Mutating a nanobody against Cas2

The target was the CRISPR-associated endoribonuclease Cas2 from Methylothermaceae: MSLHQKRPHLVCYDIADPGRLGRVHRYLKKTGLALQYSVFLLHVNARQLEKIHAALERVIDPVEDDIRIYPLPLQPQWESFGQPMWPETFVPQTLPLPPESGMVE

The starting nanobody, numbered sequentially rather than by an antibody scheme: QVQLVESGGGLVQAGGSLRLSCAASGLIFSIYSFGWFRQAPGKEREFVAAISGSGSTRYADSVKGRFTISRDNSKNTQYLQMNSLKPEDTAVYYCAAGFLGIRPDAGGYDYWGQGTQVTVSS

Co-folded model of the target and the binder:
């Protein structure tokens, strides 16, 4: 598989300092889709992830802060309930559209 | 599918040296932080050392000056060089990986190896 292939990644963080928290949040808003306050969906390849890692590393306190990243399948299953928070055309082409009816759990 | 595989454990005399290796697959090695933890029988797992993607390091006080953590991104492997070994260093040593941070607690790491035994005889 090519190192240039983009795939979805889930990024979650817990930042102890409010100033660093704001900087991490503002940076991630430029690079991906906010799913919740401290949860982002990124659609990136390996080189883009390396750049994101370098940027976040310059901001965090490695002793107090925690940032996690989880690669997802190319076609992850996901579901939303209620009114969609974003247009369907905003979702990356490699992510499946949300189902019309929800699955529990 | 992230896998961490430790090697290099064994029996060594007090005062001796040993180098542990942890080969990682299923992740982009250059951006992950790696750590070593150890657990002696009847004791809680304890932090030994960690190294960030940029090469920043952290050591438990009990091993400072004797142990050195390093990484070789070209081989997707991180290492723990253990010098001046003591009987109290006897434990199962675990490789760990996390995205960002070199926290001294196990909760900061998402992926774990199965461990390698280190025994230091007097």
């Amino acid at each position: 598989m090519s190192l240039h292939q983009k795939r979805p990644h889930l990024v979650c963080y817990d930042i102890a300092d409010p100033g660093r928290l704001g900087r991490v949040h503002r940076y991630l808003k430029k690079t991906g889709l906010a799913l919740q306050y401290s949860v982002f969906l990124l659609h990136v390849n390996a080189r883009q992830l390396e750049k994101i890692h370098a940027a976040l590393e310059r901001v965090i306190d490695p002793v107090e802060d925690d940032i996690r990243i989880y690669p997802l399948p190319l076609q992850p299953q996901w579901e939303s309930f209620g009114q969609p928070m974003w247009p369907e055309t905003f979702v990356p082409q490699t992510l499946p559209l949300p189902p019309e009816s929800g699955m529990v759990e | 599918q992230v896998q961490l595989v430790e090697s290099g454990g064994g029996l060594v005399q007090a005062g001796g040296s040993l180098r542990l290796s942890c080969a990682a697959s299923g992740l982009i090695f250059s951006i992950y932080s790696f750590g070593w933890f150890r657990q002696a029988p009847g004791k809680e797992r304890e932090f030994v050392a960690a190294i960030s993607g940029s090469g920043s390091t952290r050591y438990a006080d009990s091993v400072k000056g004797r142990f050195t953590i390093s990484r070789d991104n070209s081989k997707n492997t991180q290492y723990l060089q253990m010098n001046s070994l003591k009987p109290e260093d006897t434990a199962v040593y675990y490789c760990a990986a996390g995205f960002l941070g070199i926290r001294p607690d196990a909760g900061g790491y998402d992926y774990w190896g199965q461990g390698t035994q280190v025994t230091v005889s007097s």

Every structure and every effect on binding described here was a computational prediction, not a measurement.

Design 1. The starting nanobody, the first baseline, received S54->V in CDR2 and G107->E in CDR3. S54 had hydrogen-bonded to target E57, and the backbone of G107 to target R68. Relative to the baseline, predicted affinity was lowered. The complex could not be modelled with confidence. Valine has no hydroxyl to offer E57, and glutamate may have strained a turn suited to glycine, but the two effects could not be separated.

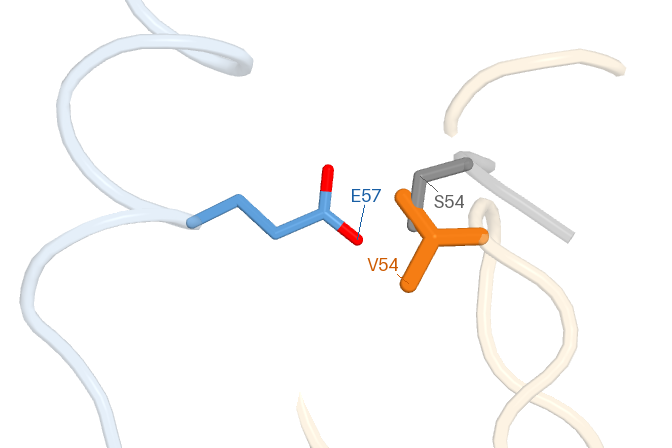
S54->V near target E57, with the old side chain in gray, the new one in orange and the target in blue. Dashes in these pictures mark polar contacts in a single prediction; the description keeps to bonds found in a majority of the models.

Design 2. Y32->Q replaced a CDR1 tyrosine that only grazed target I69. The variant was predicted to be strongly affinity-lowering, and no reliable binding mode emerged. So slight a contact did not explain so large a loss; the ring may have been supporting the nanobody's own binding loops.

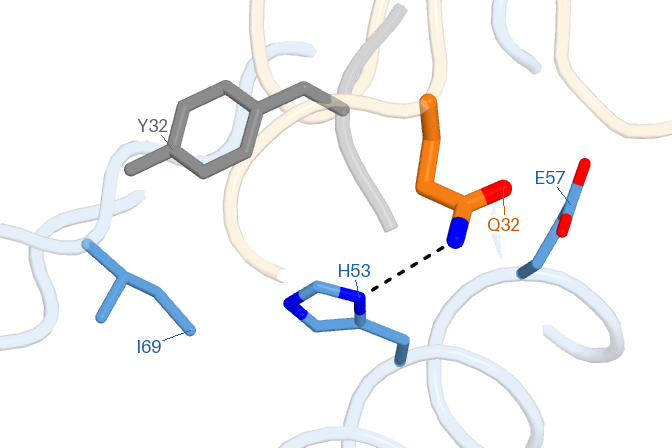
Y32->Q with target H53, E57 and I69.

Design 3. S54->F, made alone, exchanged the serine bonded to target E57 for an aromatic ring. Its effect on predicted binding was to reduce it. The nanobody's placement became uncertain, probably because a bulky nonpolar group made a poor partner for a carboxylate.

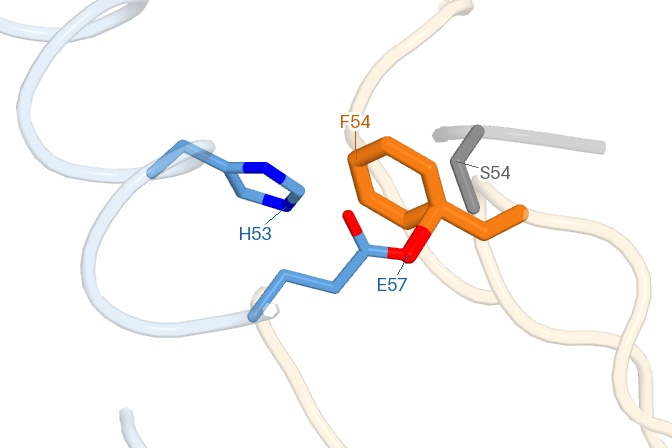
S54->F beside target H53 and E57.

Design 4. L100->K altered a CDR3 leucine that nestled among target H53, L56, E57, I60 and I67 and made a main-chain hydrogen bond with I67. Predicted affinity fell far below the baseline, and the model found no convincing way to dock the variant. Despite the nearby E57, this pocket was largely hydrophobic, and burying a charge there was probably costly.

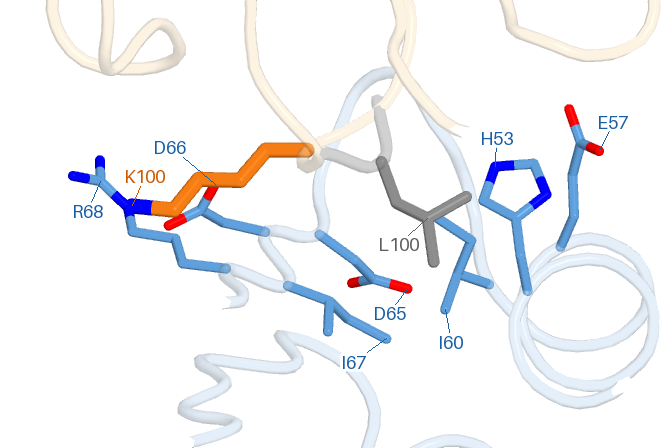
L100->K laid onto the earlier design's pose, with target H53, E57, I60 and I67 among the residues drawn.

Design 5. F99->Y and Y111->F added a hydroxyl to one CDR3 ring and removed one from another. F99 had lain against target L49, H53, I67, R68 and I69, while Y111 only brushed target I69 and Y70. The pair was computed to be severely affinity-lowering and left no trustworthy complex to inspect. A polar group in the greasy site around F99 was a plausible cause, although Y111->F could have contributed.

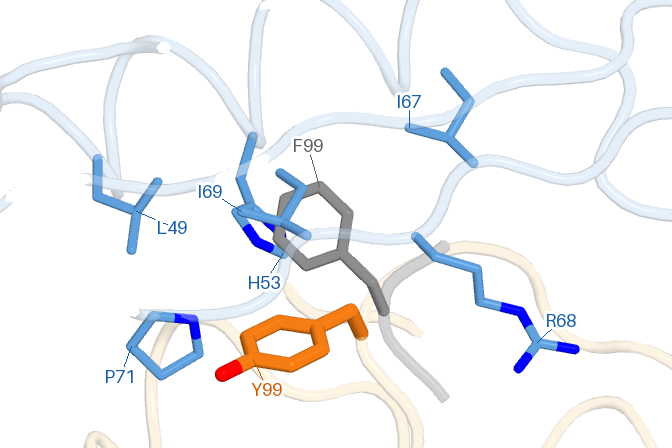
F99->Y with surrounding target residues, including L49, H53, I67 and I69.

Design 6. L100->Y put an aromatic residue in place of the leucine lodged between the target's helix, at L56, and its strand, at I67. This reduced predicted binding, though less than lysine had. Again the binding mode was unresolved. Both results suggested a pocket suited to a compact aliphatic side chain.

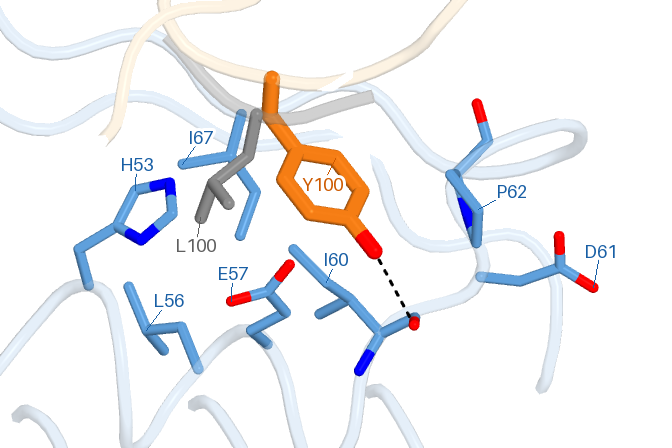
L100->Y with nearby target residues, including H53, L56, I60 and I67.

Design 7. G98->K added a long, basic side chain at a CDR3 position that had no consistent contact with the target. Predicted affinity rose relative to the baseline. K98 formed a salt bridge with target D66, while the nanobody's R103 gained a salt bridge to target D14 and contact with target E64. A positive charge probably complemented this acidic stretch of the target. The design became the new baseline.

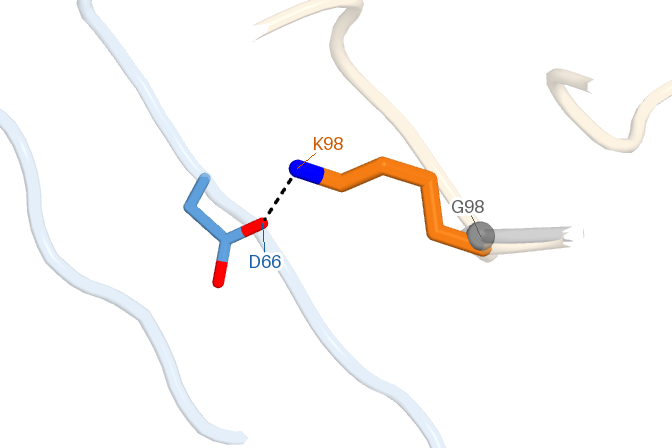
G98->K and target D66.

Design 8. G101->A added a methyl group to a CDR3 glycine that lightly touched target P62 and D65. The variant was predicted to be affinity-lowering. A101 rested against P62, but the nanobody shifted elsewhere: I31 lost its backbone hydrogen bond to target H53, S30 gained a bond to target E50, and F99 traded target L49 for L56. Even a methyl seemed enough to disturb the fit.

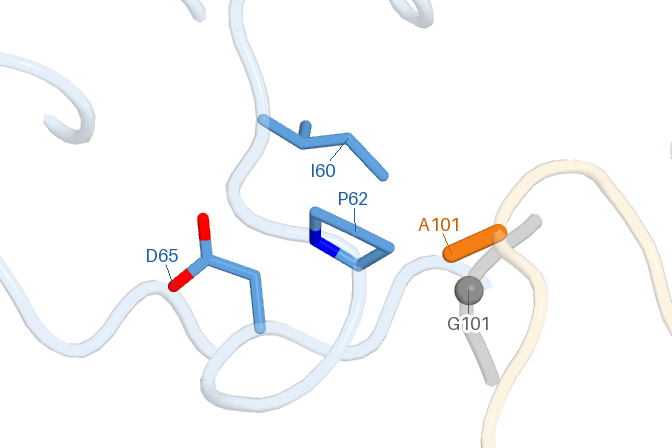
G101->A with target I60, P62 and D65.

Design 9. I102->L and G108->S were made together in CDR3. I102 had contacted target P62 and V63, with a main-chain hydrogen bond to P62, and G108 had skimmed target D66 and R68. The pair improved predicted binding. L102 kept both interactions with P62 but let go of V63, S108 remained peripheral, and the nanobody's R103 lost target D14 and E64. These contacts did not explain the gain, and neither mutation could be credited alone. Both were carried into the new baseline.

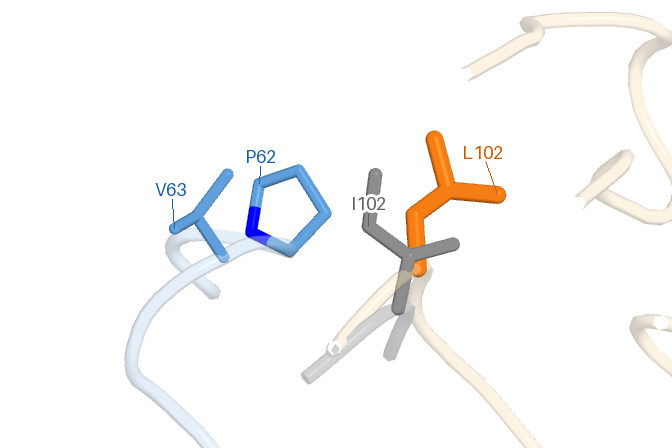
I102->L beside target P62 and V63.

Design 10. F99->W and D110->W placed tryptophans at two CDR3 positions. F99 had sat against target L49, H53, I67 and I69; D110 had formed a salt bridge with target R68 and a hydrogen bond with target Y70. Predicted affinity dropped steeply from the baseline. W99 reached further, adding target V11, I52 and L56, whereas W110 merely leaned on Y70. The nanobody's R103 regained target D14, and its I28 lost target L49. Losing the polar bonds at 110, crowding at 99, or both may have outweighed the extra packing.

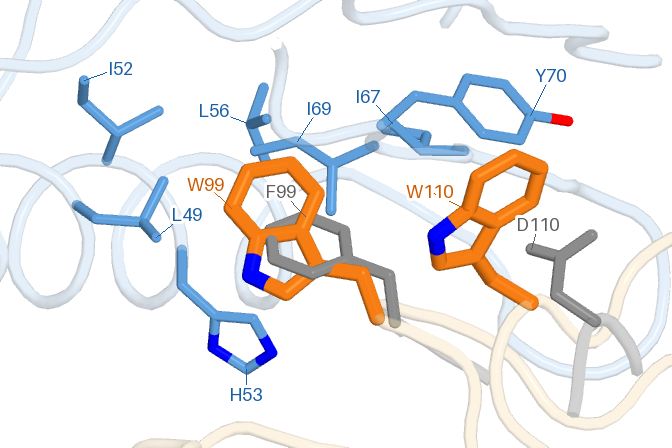
F99->W and D110->W with target residues including L49, H53, I67, I69 and Y70.

Design 11. D110->E lengthened the acid paired with target R68 and Y70 by one methylene. The variant came out as affinity-lowering in the prediction. E110 still touched both residues but made neither the salt bridge nor the hydrogen bond, and the nanobody's L102 stopped packing against target P62. Charge alone was evidently insufficient; aspartate's shorter reach probably put the carboxylate where both partners could use it.

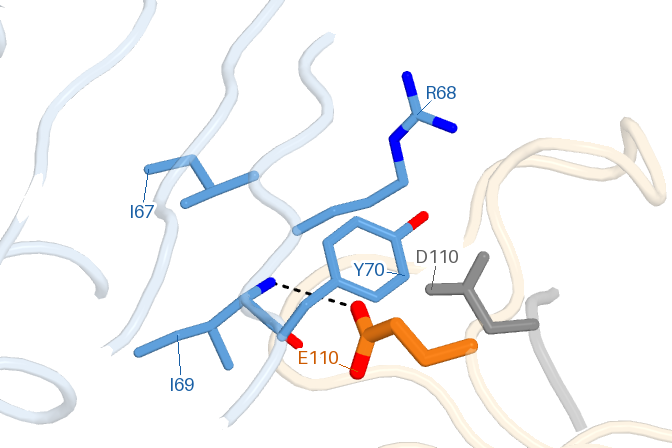
D110->E with target I67, R68, I69 and Y70.

Design 12. P104->I replaced a CDR3 proline that made no lasting contact with the target. The effect on computed binding was an improvement. I104 also stayed clear of the target, but its neighbor R103 gained a hydrogen bond to the backbone of target E64. Removing the proline's constraint may have let the loop settle more favorably. This design became the baseline.

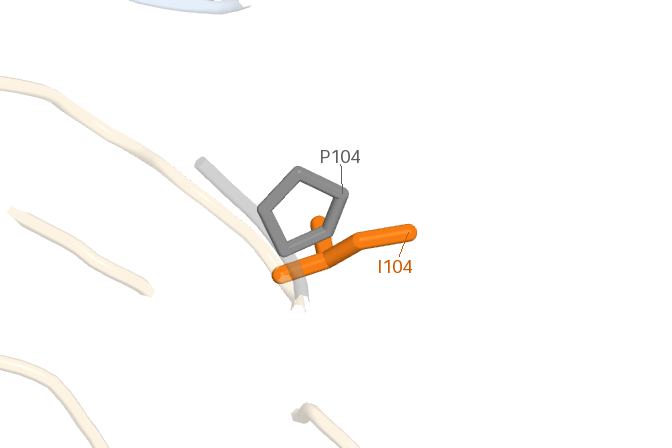
P104->I, with no target residue close enough to be drawn.

Design 13. S108->A removed the hydroxyl from a serine at the fringe of target D66 and R68. Predicted affinity was neither raised nor lowered appreciably. A108 was just as peripheral, while the nanobody's R103 moved its hydrogen bond from the backbone of target E64 to that of D65 and lost contact with D66. The hydroxyl appeared dispensable, but the baseline kept serine.

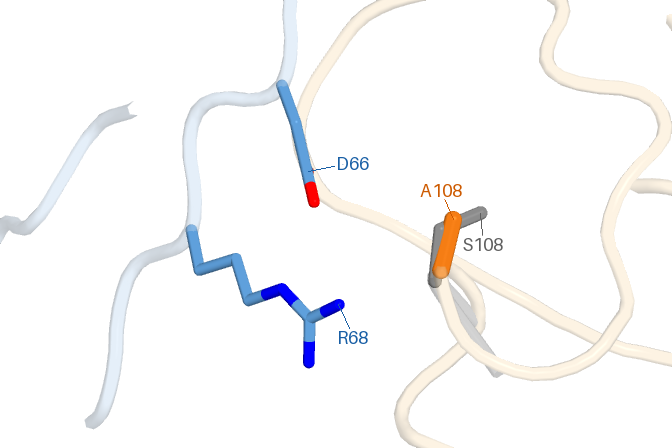
S108->A near target D66 and R68.

Design 14. G101->N introduced an amide side chain where the glycine now just reached target I60 and P62. The variant was predicted to be sharply affinity-lowering. N101 pressed against both residues and hydrogen-bonded to the backbone of target D65, but the nanobody lost the backbone bonds from I31 to target H53 and from G107 to target R68. As with alanine, a local gain came with losses further away, suggesting that the loop needed glycine's small size or flexibility.

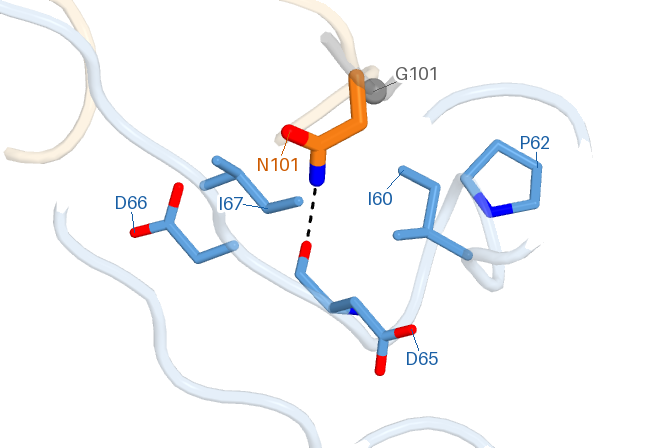
G101->N with target residues including I60, P62 and D65.

Design 15. S54->Y swapped the serine hydrogen-bonded to target E57 for a much larger residue that also carried a hydroxyl. The mutation reduced predicted binding. Y54 lay against E57 without bonding to it, and the nanobody's L100 lost its packing against target I67. Together with the phenylalanine result, this suggested that the position needed a hydrogen-bond donor on a short side chain.

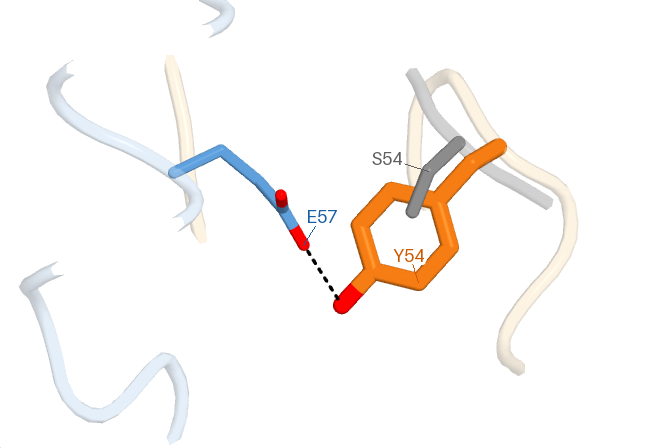
S54->Y and target E57.

Design 16. L102->F and D110->H changed the leucine resting on target P62 and the aspartate bonded to target R68 and Y70. Relative to the baseline, predicted affinity was greatly lowered. F102 kept the main-chain bond to P62 but not the packing, H110 only touched R68, and the nanobody's R103 slid from target D66 toward V63 and E64. Loss of the salt bridge fitted the other results at 110, though the phenylalanine may have shared the blame.

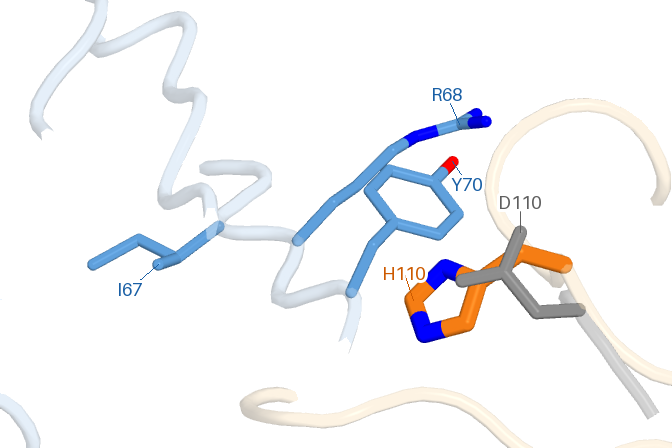
D110->H with target I67, R68 and Y70.

Design 17. I28->F and S30->T were combined in CDR1, where I28 had touched target A46 and S30 had been hydrogen-bonding to target E50. The variant was computed to be affinity-preserving. F28 spanned A46 and E50, while T30 had no persistent target contact. Either the changes offset each other or this edge of the interface mattered little. Neither was kept.

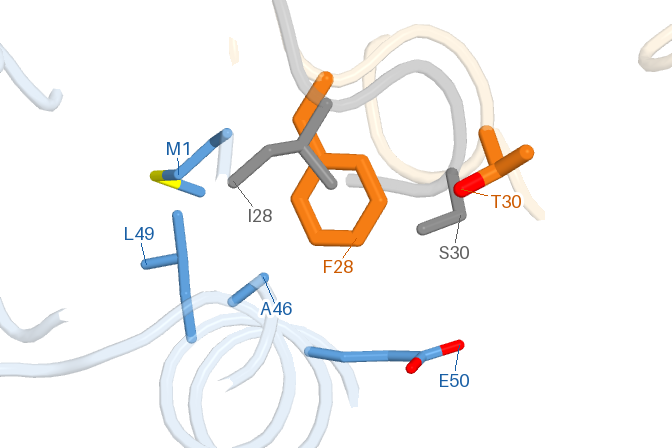
I28->F and S30->T with target M1, A46, L49 and E50.

Design 18. R58->V shortened a CDR2 arginine that had leaned on target V63. It did essentially nothing to predicted binding. V58 no longer reached the target, and the nanobody's F99 lost contact with target I67. The arginine's contact probably contributed little, and the baseline stayed as it was.

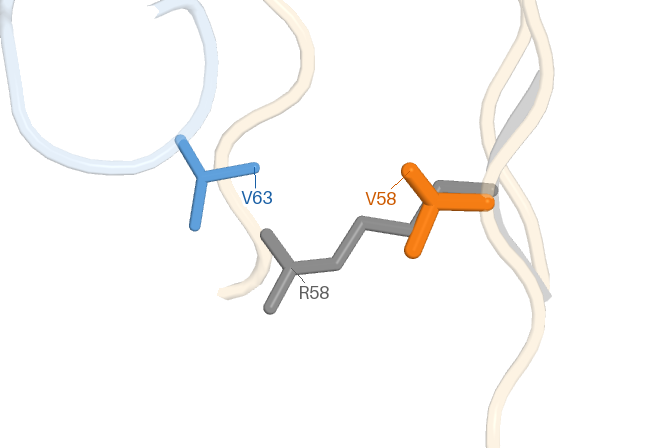
R58->V and target V63.

Design 19. R103->L was paired with S108->A. R103 had hydrogen-bonded to the backbone of target E64 and touched D66, while S108 barely reached target D66 and R68. Predicted affinity stayed about level with the baseline. L103 lay along target V63 through D66, and A108 remained marginal. Since S108->A alone had been neutral, leucine's packing probably stood in for arginine's hydrogen bond. The pair was not carried forward.

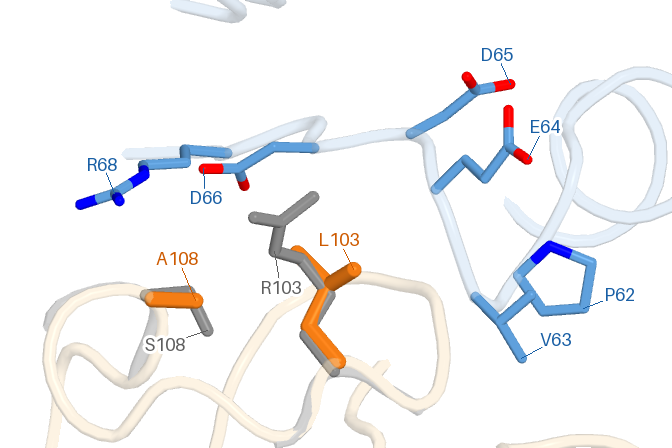
R103->L and S108->A with target P62 through D66 and R68.

The best overall was design 12, carrying G98->K, I102->L, P104->I and G108->S. It had a confidently modelled interface and was predicted to bind far better than the starting nanobody: QVQLVESGGGLVQAGGSLRLSCAASGLIFSIYSFGWFRQAPGKEREFVAAISGSGSTRYADSVKGRFTISRDNSKNTQYLQMNSLKPEDTAVYYCAAKFLGLRIDAGSYDYWGQGTQVTVSS

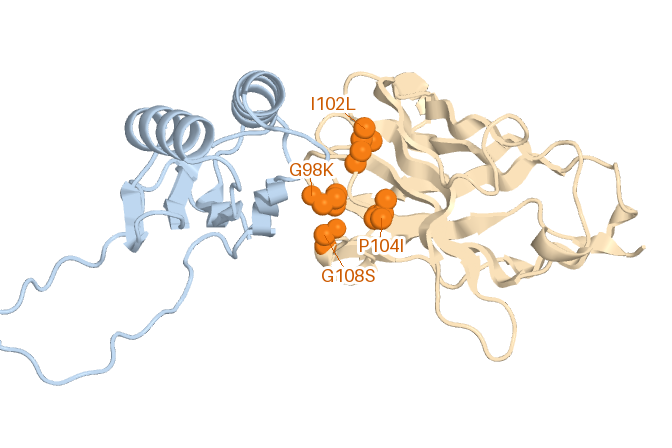
The whole final complex, with the target in pale blue, the nanobody in pale orange and side chains that differ from the start as orange spheres.

The predictions favored a hydrophobic center flanked by well-placed polar groups. Nanobody F99 and L100 filled the groove between the target's helix (H53, L56) and strand (I67, I69), with I31 against the helix. Leucine was preferred at 100 over lysine or tyrosine. Phenylalanine remained the safest choice at 99, although its replacements were only tried alongside other mutations.

Around that center, the models favored lysine at nanobody position 98 for target D66, aspartate at 110 for target R68 and Y70, and serine at 54 for target E57. They also favored keeping Y32 and G101, with leucine at 102 against target P62 and isoleucine rather than proline at 104. Positions 28, 30, 58, 103 and 108 tolerated the substitutions tried. The changes to avoid, by these predictions, were charge in the groove, aromatic bulk at 54, side chains at 101 and even a slightly longer acid at 110.